# Shaping a nanobody against an ArsR family regulator

The target is an ArsR family transcriptional regulator from Nitrososphaerota.

Target sequence: MNEDFDKRQMMDVLVDPNVSVILSELEDGEKDSIYLTKKLQISEDEIKSRLSYVTEHGFVIVRQDGKSTSFSVDRDKLNKIMESDENFASVVDGLTELDQFLN

Starting nanobody, numbered sequentially along the chain: QVQLQESGGGLVQAGGSLRLSCAASERDSSILFRGWYRQAPGKEREFVATISRFGGTKYADSVKGRFTISRDNAKNTVYLQMNSLKPEDTAVYYCAANGYSGGVTFSYWGQGTQVTVSS

Modelled complex:
């Protein structure tokens, strides 16, 4: 069952700076390991390690083609978990109050 | 501290188009949604459009098919393309960034930009 994970823990991981910096590079599409290691100045093993939880649960997809490794995100899965968070329901449904400046 | 700066508002004839921009002063890994809201005189603020960091979009029914939200991550900027404008679109348009940290949601807001659609 793909939803046997703690959704609160997943949300915390998605905004963890060590994870999120890699996810930011994947927002516009798949990237290979050469690009990510050069851009982020971390090894491929470190990238895999930081992404292990989100990969285990299918939010990040690792594709191996010979020596070439690439990373992408499952956009539909990510959007579903963010939209299902009760704290964000009003944003997605369009019911947001302007007096919420950093309460 | 993320600061949001709107631009692109103004006066336009009905049926015309405008493109609003919202530049963020920096990236924030806690921000999950960026969007637009509007408030006309004497009316409550209403949601217009939102885009998630992973590209999911939602629109208010009143603007579907006429407005398009998009982003340019390299510039930390979100856009609202407004086509087929009507007088009822007249409002102050606010951009917003909605985030999550430690189990709690929060928001940053711009100062607003006036859009006036004349008949």
């Amino acid at each position: 069952m793909n939803e046997d994970f703690d959704k609160r823990q997943m949300m915390d991981v998605l905004v963890d700076p060590n994870v999120s910096v890699i996810l930011s590079e994947l927002e516009d599409g798949e990237k290979d390991s050469i690009y990510l290691t050069k851009k982020l100045q971390i090894s491929e093993d470190e990238i895999k390690s930081r992404l292990s939880y989100v990969t285990e649960h299918g939010f990040v997809i690792v594709r191996q083609d010979g020596k070439s490794t690439s990373f992408s995100v499952d956009r539909d899965k990510l959007n579903k978990i963010m939209e299902s968070d009760e704290n964000f329901a009003s944003v997605v449904d369009g019911l947001t109050e302007l007096d919420q400046f950093l309460n | 501290q993320v600061q949001l700066q709107e631009s692109g508002g103004g006066l336009v004839q009905a049926g015309g188009s405008l493109r609003l921009s919202c530049a963020a002063s920096e990236r924030d890994s806690s921000i999950l949604f960026r969007g637009w809201y509007r408030q006309a005189p004497g009316k409550e603020r209403e949601f217009v459009a939102t885009i998630s960091r992973f590209g999911g979009t939602k629109y208010a029914d009143s603007v579907k098919g006429r407005f398009t939200i998009s982003r340019d991550n390299a510039k930390n900027t979100v856009y609202l393309q407004m086509n087929s404008l009507k007088p009822e679109d007249t409002a102050v348009y606010y951009c917003a960034a909605n985030g999550y940290s430690g189990g709690v949601t929060f928001s940053y807001w711009g100062q607003g930009t006036q859009v006036t659609v004349s008949s």

Every structure and effect described here is a computed prediction, not a measurement.

## Around the three binding loops

The first trial changes Asn98 to Thr and Ser107 to Ala in the binder's CDR3. Asn98 rests against target Val91, and Ser107 grazes Phe101. Does the pair undermine what the starting design already does well?

No, predicted binding keeps pace. Thr98 adds target Phe88, and Ala107 brushes Leu95, Leu98 and Leu102, apparently too little to matter. The starting sequence remains the working design.

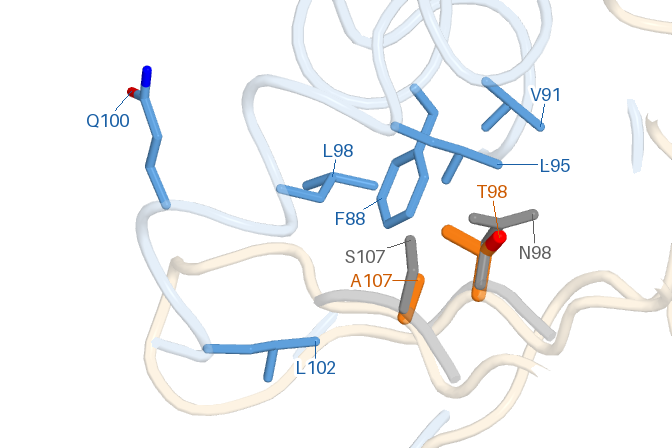
Asn98 to Thr and Ser107 to Ala near target Phe88, Val91 and Leu102, with old side chains gray, new ones orange and target residues blue. The close-ups each come from a single predicted structure, whose polar contacts are dashed; the text follows the consensus of the predictions, so the two can differ.

Next come Ser29 to Phe in CDR1 and Gly56 to Ala in CDR2. Ser29 hydrogen-bonds to the target's Val15 backbone, while Gly56 just reaches Asn79. If built, would this variant beat the working design at binding?

Probably not; they are predicted to be about even, so neither change stays. Phe29 lies against target Ser20, Val21 and Ser24, and Ala56 against Asn79. Losses elsewhere, including binder Arg53's hydrogen bond to target Ser24, may cancel these gains.

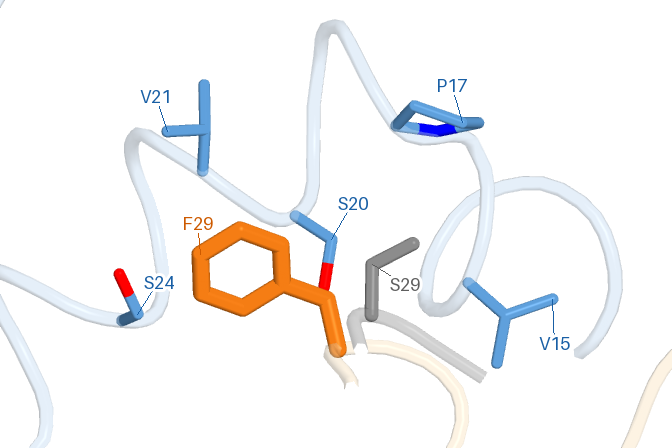
Ser29 to Phe beside target Val15, Ser20, Val21 and Ser24.

CDR1's Leu32 sits among target Val15, Met82 and Phe88, and CDR3's Asn98 touches Val91. Would you expect Leu32 to Phe with Asn98 to Glu to loosen the binder's hold?

Yes, the predicted hold loosens greatly, and the pair is dropped. Phe32 reaches additional target residues, Met11 and Leu14, but Glu98 only skims Phe88 and Val91. A charge beside that greasy surface could be costly, though this trial cannot separate the changes.

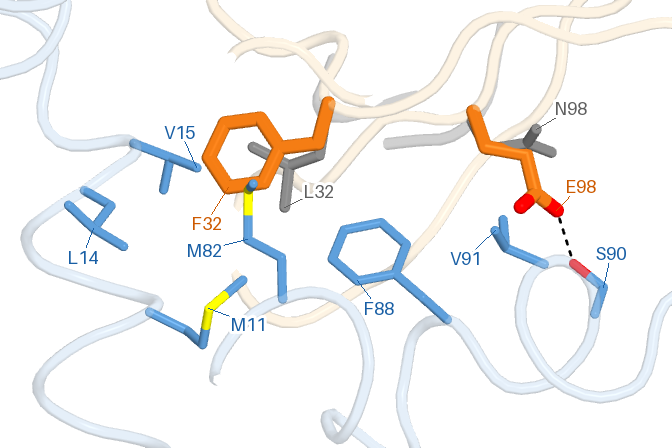
Leu32 to Phe and Asn98 to Glu with target Val15, Met82, Phe88 and Val91.

CDR2's Arg53 hydrogen-bonds to target Ser20 and Ser24 and forms a salt bridge with Glu27; CDR3's Phe106 has no consistent partner. Do Arg53 to Asn and Phe106 to Leu undermine the working design?

Yes, predicted binding weakens, so both are set aside. Asn53 still hydrogen-bonds to target Glu27 but loses the serines and the salt bridge, while Leu106 finds no lasting contact. Arginine's reach and charge are probably missed.

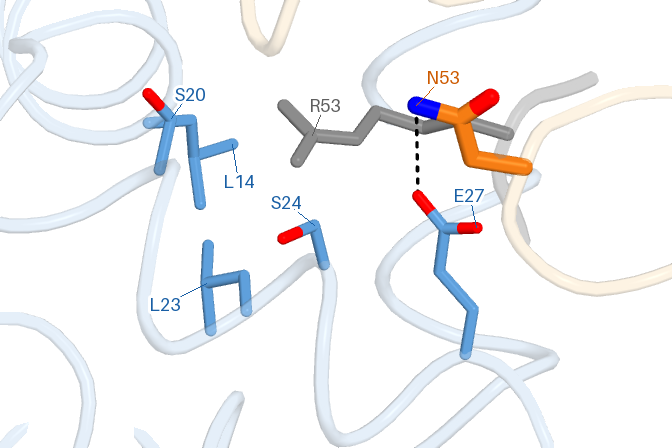
Arg53 to Asn facing target Ser20, Ser24 and Glu27.

This trial changes only binder Leu32 to Ile, where it meets target Val15, Met82 and Phe88. Assuming it were built, would it outbind the working design?

Probably not; it is predicted to fall short, and leucine stays. Ile32 keeps target Met82 and Phe88 but loses Val15. Isoleucine branches closer to the backbone, so shape seems to matter here as well as hydrophobicity.

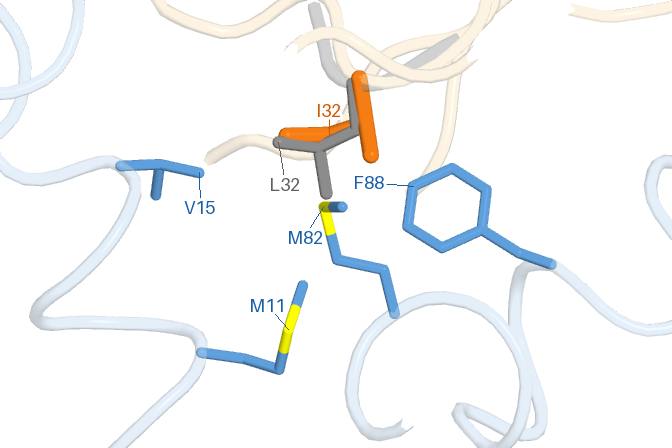
Leu32 to Ile among target Val15, Met82 and Phe88.

## CDR2 and the surface around target Leu78

Binder Phe54 nestles against target Leu23, Glu27, Leu78 and Met82, and its backbone hydrogen-bonds to Arg75. Would you expect Phe54 to Val to loosen the hold?

Yes, the predicted hold is far looser, and the change is discarded. The variant cannot be placed reliably on the target, so its contacts are unknown. Valine is plausibly too short to fill the ring's space.

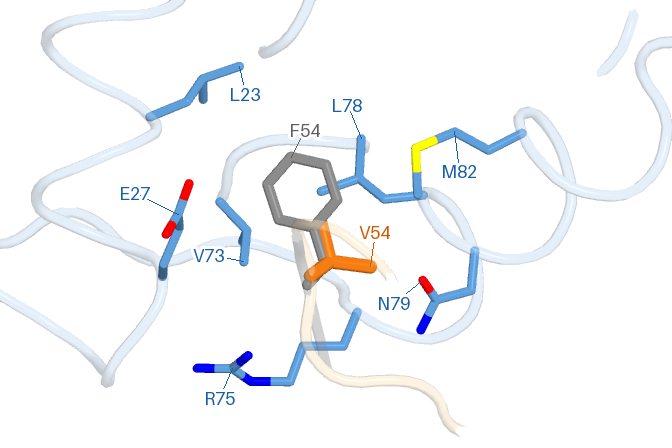
Phe54 to Val, laid onto the earlier design's pose, near target Leu23, Leu78 and Met82.

Now binder Phe54 to Met, in that same pocket, accompanies Gly55 to Trp, where glycine lightly touches target Asn79. Does this undermine what the working design does well?

Yes, severely, according to the prediction, and neither is kept. No dependable binding arrangement emerges. Flexible methionine may replace a flat ring poorly, or tryptophan may crowd the loop.

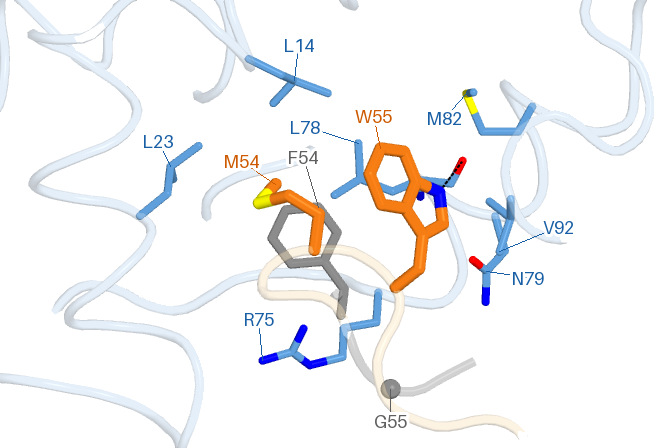
Phe54 to Met and Gly55 to Trp with target Leu23, Leu78, Asn79 and Met82.

## The Phe88 patch and its neighbours

CDR1's Ser30 brushes target Val15, and CDR3's Asn98 leans on Val91. Would a variant built with Ser30 to Asn and Asn98 to Phe beat the working design?

Most likely, yes: predicted binding improves, and both changes enter the working design. Asn30 hydrogen-bonds to the target's Val15 backbone, while Phe98 spans target Phe88, Val91 and Phe101. A ring should suit those nonpolar neighbours, but neither change can claim the credit alone.

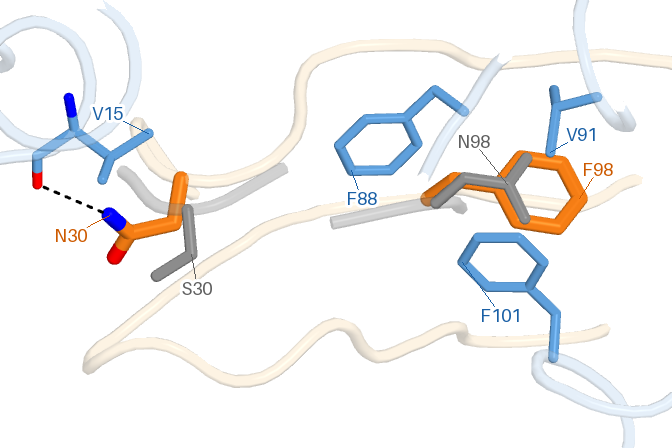
Ser30 to Asn and Asn98 to Phe with target Val15, Phe88, Val91 and Phe101.

Binder Leu32 still touches target Val15, Met82 and Phe88, and Phe54 occupies the pocket lined by target Leu23, Val73 and Leu78. Would you expect Leu32 to Met with Phe54 to Glu to loosen the hold?

Yes, the modelled hold loosens drastically, and the working design stands. There is no trustworthy pose to inspect. Burying glutamate in a largely hydrophobic pocket is a likely penalty, though methionine's share is unknown.

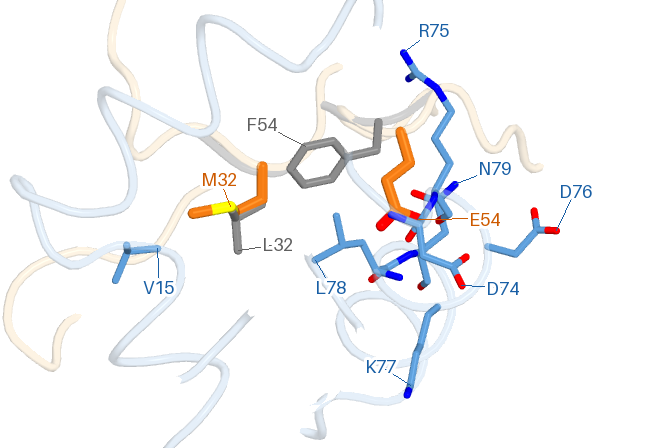
Leu32 to Met and Phe54 to Glu, laid onto the earlier design's pose, near target Val15, Arg75 and Leu78.

In CDR2, Ser52 hydrogen-bonds to target Asn79, which Gly55 also grazes. Do Ser52 to Lys and Gly55 to Val undermine the existing fit?

Yes, predicted binding falls steeply, and both are dropped. The binder's placement becomes uncertain. Lysine may be too long to replace serine's bond, and valine may restrict a turn that glycine allows.

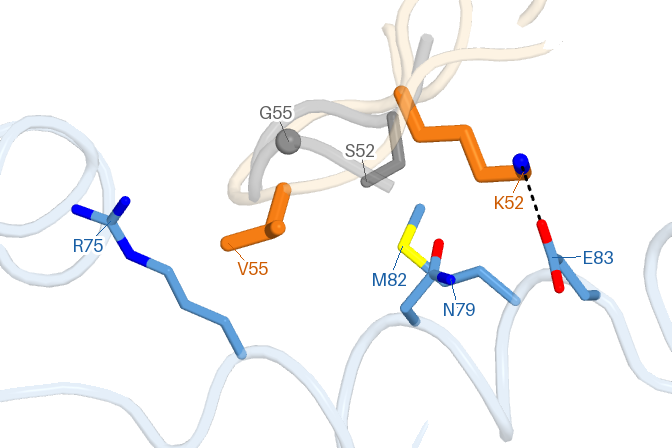
Ser52 to Lys and Gly55 to Val beside target Arg75, Asn79 and Glu83.

CDR1's Phe33 covers target Met82, Glu83, Phe88 and Val92, while CDR2's Arg53 engages Ser20, Ser24, Glu27 and Met82. Built with Phe33 to Glu and Arg53 to Gln, would the binder do better?

Probably not; it is predicted to fall far short and is set aside. The pose shifts, Glu33 retains only target Phe88 and Val92, and Gln53 scarcely reaches its polar partners. Lost hydrophobic cover and the lost salt bridge could both contribute.

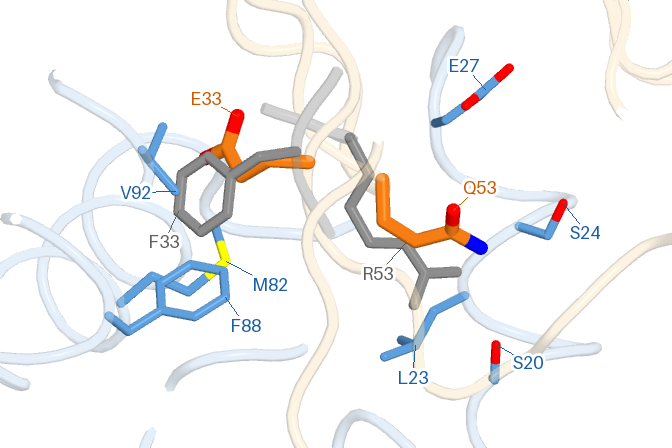
Phe33 to Glu and Arg53 to Gln with target Ser20, Glu27, Met82 and Phe88.

CDR3's Thr105 contacts target Asn87, Phe88 and Phe101, and Phe106 skims that same Phe101. Would you expect Thr105 to Leu and Phe106 to Trp to loosen the hold?

Yes, the computed hold loosens, so neither stays. Leu105 keeps only target Asn87, and Trp106 has no stable partner. The added bulk apparently fits this surface less well.

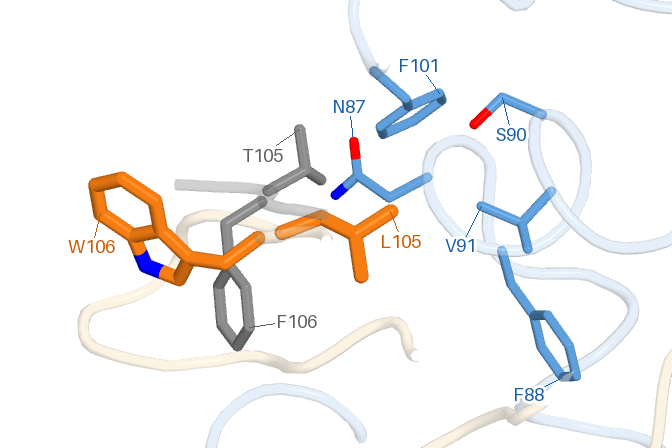
Thr105 to Leu and Phe106 to Trp near target Asn87, Phe88 and Phe101.

## CDR1 against the target helices

Binder Arg27 forms a salt bridge with target Glu27 and a hydrogen bond to Ser24's backbone. Binder Phe33 lies over target Met82, Glu83, Phe88 and Val92. Do Arg27 to Lys and Phe33 to Tyr undermine the working design?

No, predicted binding keeps pace, but the pair is not adopted. Lys27 preserves the salt bridge without the hydrogen bond, while Tyr33 keeps most of the packing and bonds to the target's Met82 backbone. Retaining the charge and ring seems sufficient.

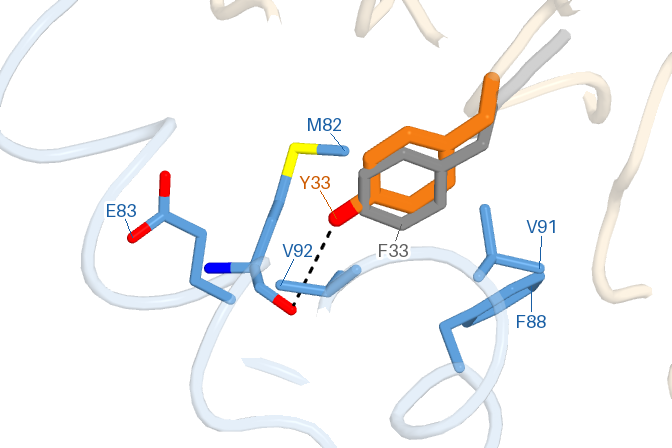
Phe33 to Tyr over target Met82, Phe88, Val91 and Val92.

Binder Leu32 to Phe now returns alone, at the position touching target Val15, Met82 and Phe88. Assuming this variant were built, would it beat the working design?

Most likely, yes; it is predicted to bind better and becomes the working design. Phe32 meets the same residues, perhaps filling the space more fully, although binder Asn30 loses its hydrogen bond. This points to Glu98 as the trouble in the earlier pairing, with the caveat that the surrounding sequence has changed.

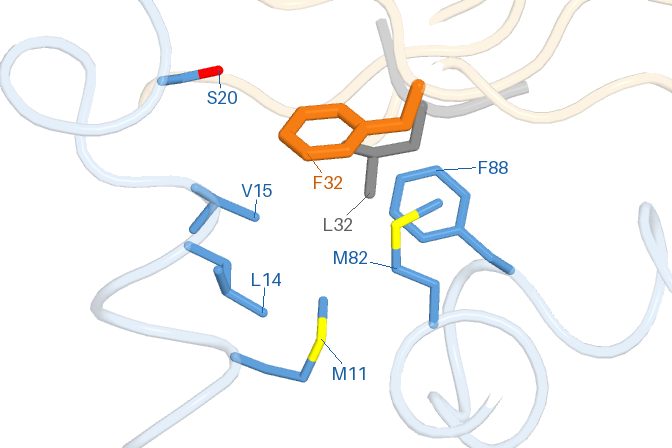
Leu32 to Phe among target Leu14, Val15, Met82 and Phe88.

## Along CDR3

Binder Phe106 makes only glancing contact with target Phe101. Would you expect Phe106 to Leu alone to loosen the hold?

No, the predicted hold is essentially unchanged, and phenylalanine stays. Leu106 has no persistent contact, so there was probably little to lose. By inference, Arg53 to Asn caused the earlier decline when the two came together.

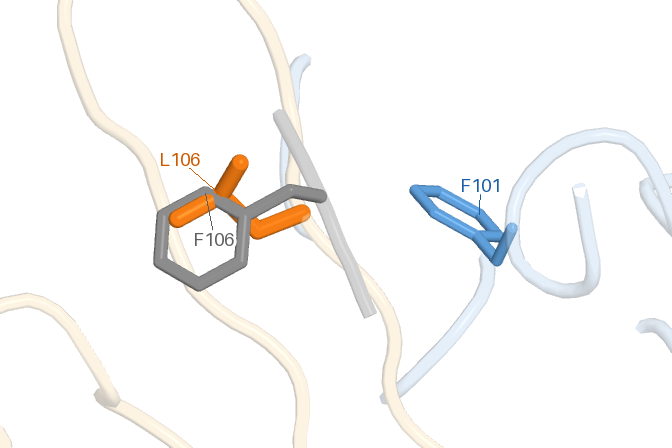
Phe106 to Leu near target Phe101.

Binder Tyr100 lies against target Val15, Asn87 and Phe88. Does Tyr100 to Ala undermine what the working design already does well?

No, it builds on it: predicted binding improves, and the change is carried forward. Ala100 still touches target Val15 and Phe88. Binder Phe32 now reaches target Leu14, and framework Tyr37 bonds to the target's Val91 backbone. Removing bulk may let the rest of the interface settle.

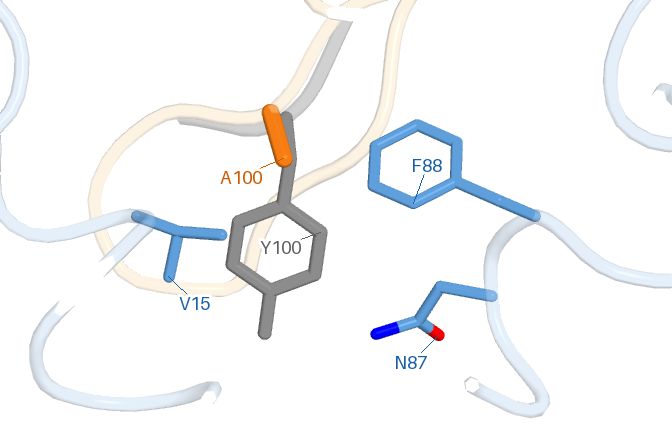
Tyr100 to Ala beside target Val15, Asn87 and Phe88.

Binder Gly103 just brushes target Val15. If the Gly103 to Gln variant were built, would it outbind the working design?

Probably not; the prediction puts them level, and glycine remains. Gln103 hydrogen-bonds to target Asp12, but that bond may merely replace ones both groups would make with water.

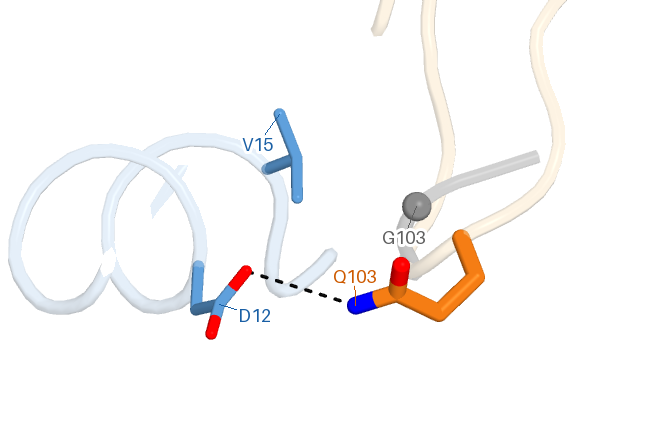
Gly103 to Gln near target Asp12 and Val15.

## Along CDR2

Binder Phe54 is now surrounded by target Leu23, Glu27, Val73, Arg75, Leu78 and Met82. Would you expect Phe54 to Leu to loosen the hold?

Yes, the predicted hold loosens sharply, so phenylalanine stays. No reliable pose is found. Since leucine, like valine, is a poor substitute, the pocket probably needs the ring's size and flatness as well as its hydrophobicity.

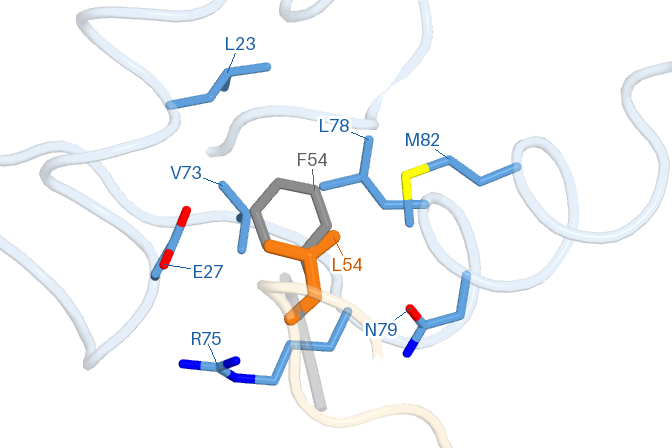
Phe54 to Leu, laid onto the earlier design's pose, with target Leu23, Val73, Leu78 and Met82.

Binder Lys58 rests against target Glu83. Assuming the Lys58 to Trp variant were built, would it beat the working design?

Probably not; it is expected to fall short and is dropped. Trp58 touches target Asn79, Glu83 and Val92 and hydrogen-bonds to Glu83, so its contacts do not explain the decline. Removing a positive charge near glutamate is one possible cost.

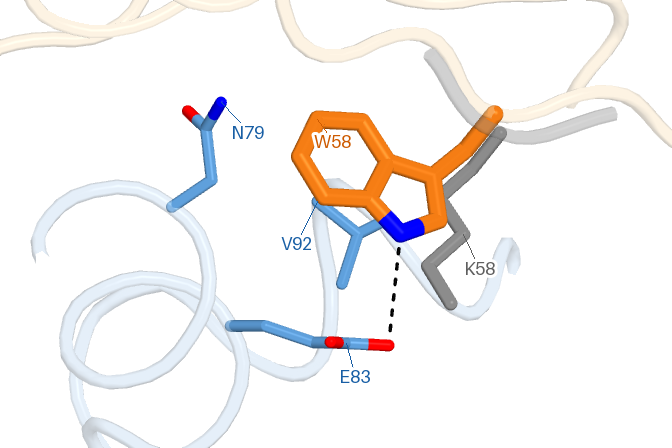
Lys58 to Trp beside target Asn79, Glu83 and Val92.

## The whole interface

The best design carries Ser30 to Asn, Leu32 to Phe, Asn98 to Phe and Tyr100 to Ala, and is predicted to bind far better than the start, with a confidently modelled interface.

Final sequence: QVQLQESGGGLVQAGGSLRLSCAASERDSNIFFRGWYRQAPGKEREFVATISRFGGTKYADSVKGRFTISRDNAKNTVYLQMNSLKPEDTAVYYCAAFGASGGVTFSYWGQGTQVTVSS

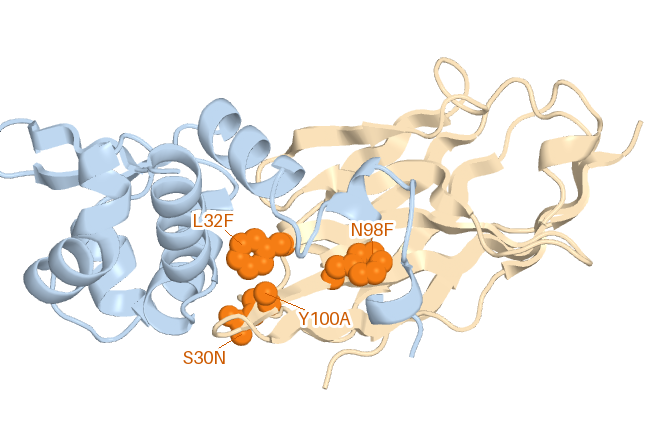
The final complex, with the target pale blue, the binder pale orange and side chains that differ from the start as orange spheres.

The predictions favor aromatic rings on this target's hydrophobic surfaces. Binder Phe54 belongs in the pocket around target Leu23, Leu78 and Met82, where every variant replacing it fares far worse. Phenylalanine at binder position 32 and a ring at 33 cover target Met82 and Phe88. Binder Phe98, introduced together with Asn30, meets target Val91 and Phe101, while position 100 does better with alanine than tyrosine.

Around that core, the predictions favor long, positive side chains at binder positions 27 and 53 facing target Glu27, along with keeping binder Ser52, Gly55, Lys58 and Thr105. Of these, only Lys58 is tested alone. They argue against glutamate on the hydrophobic patches, isoleucine at binder position 32, and the bulkier pairs tried at 52 and 55 or 105 and 106. An extra contact, as with binder Gln103 or Trp58, does not by itself improve predicted binding.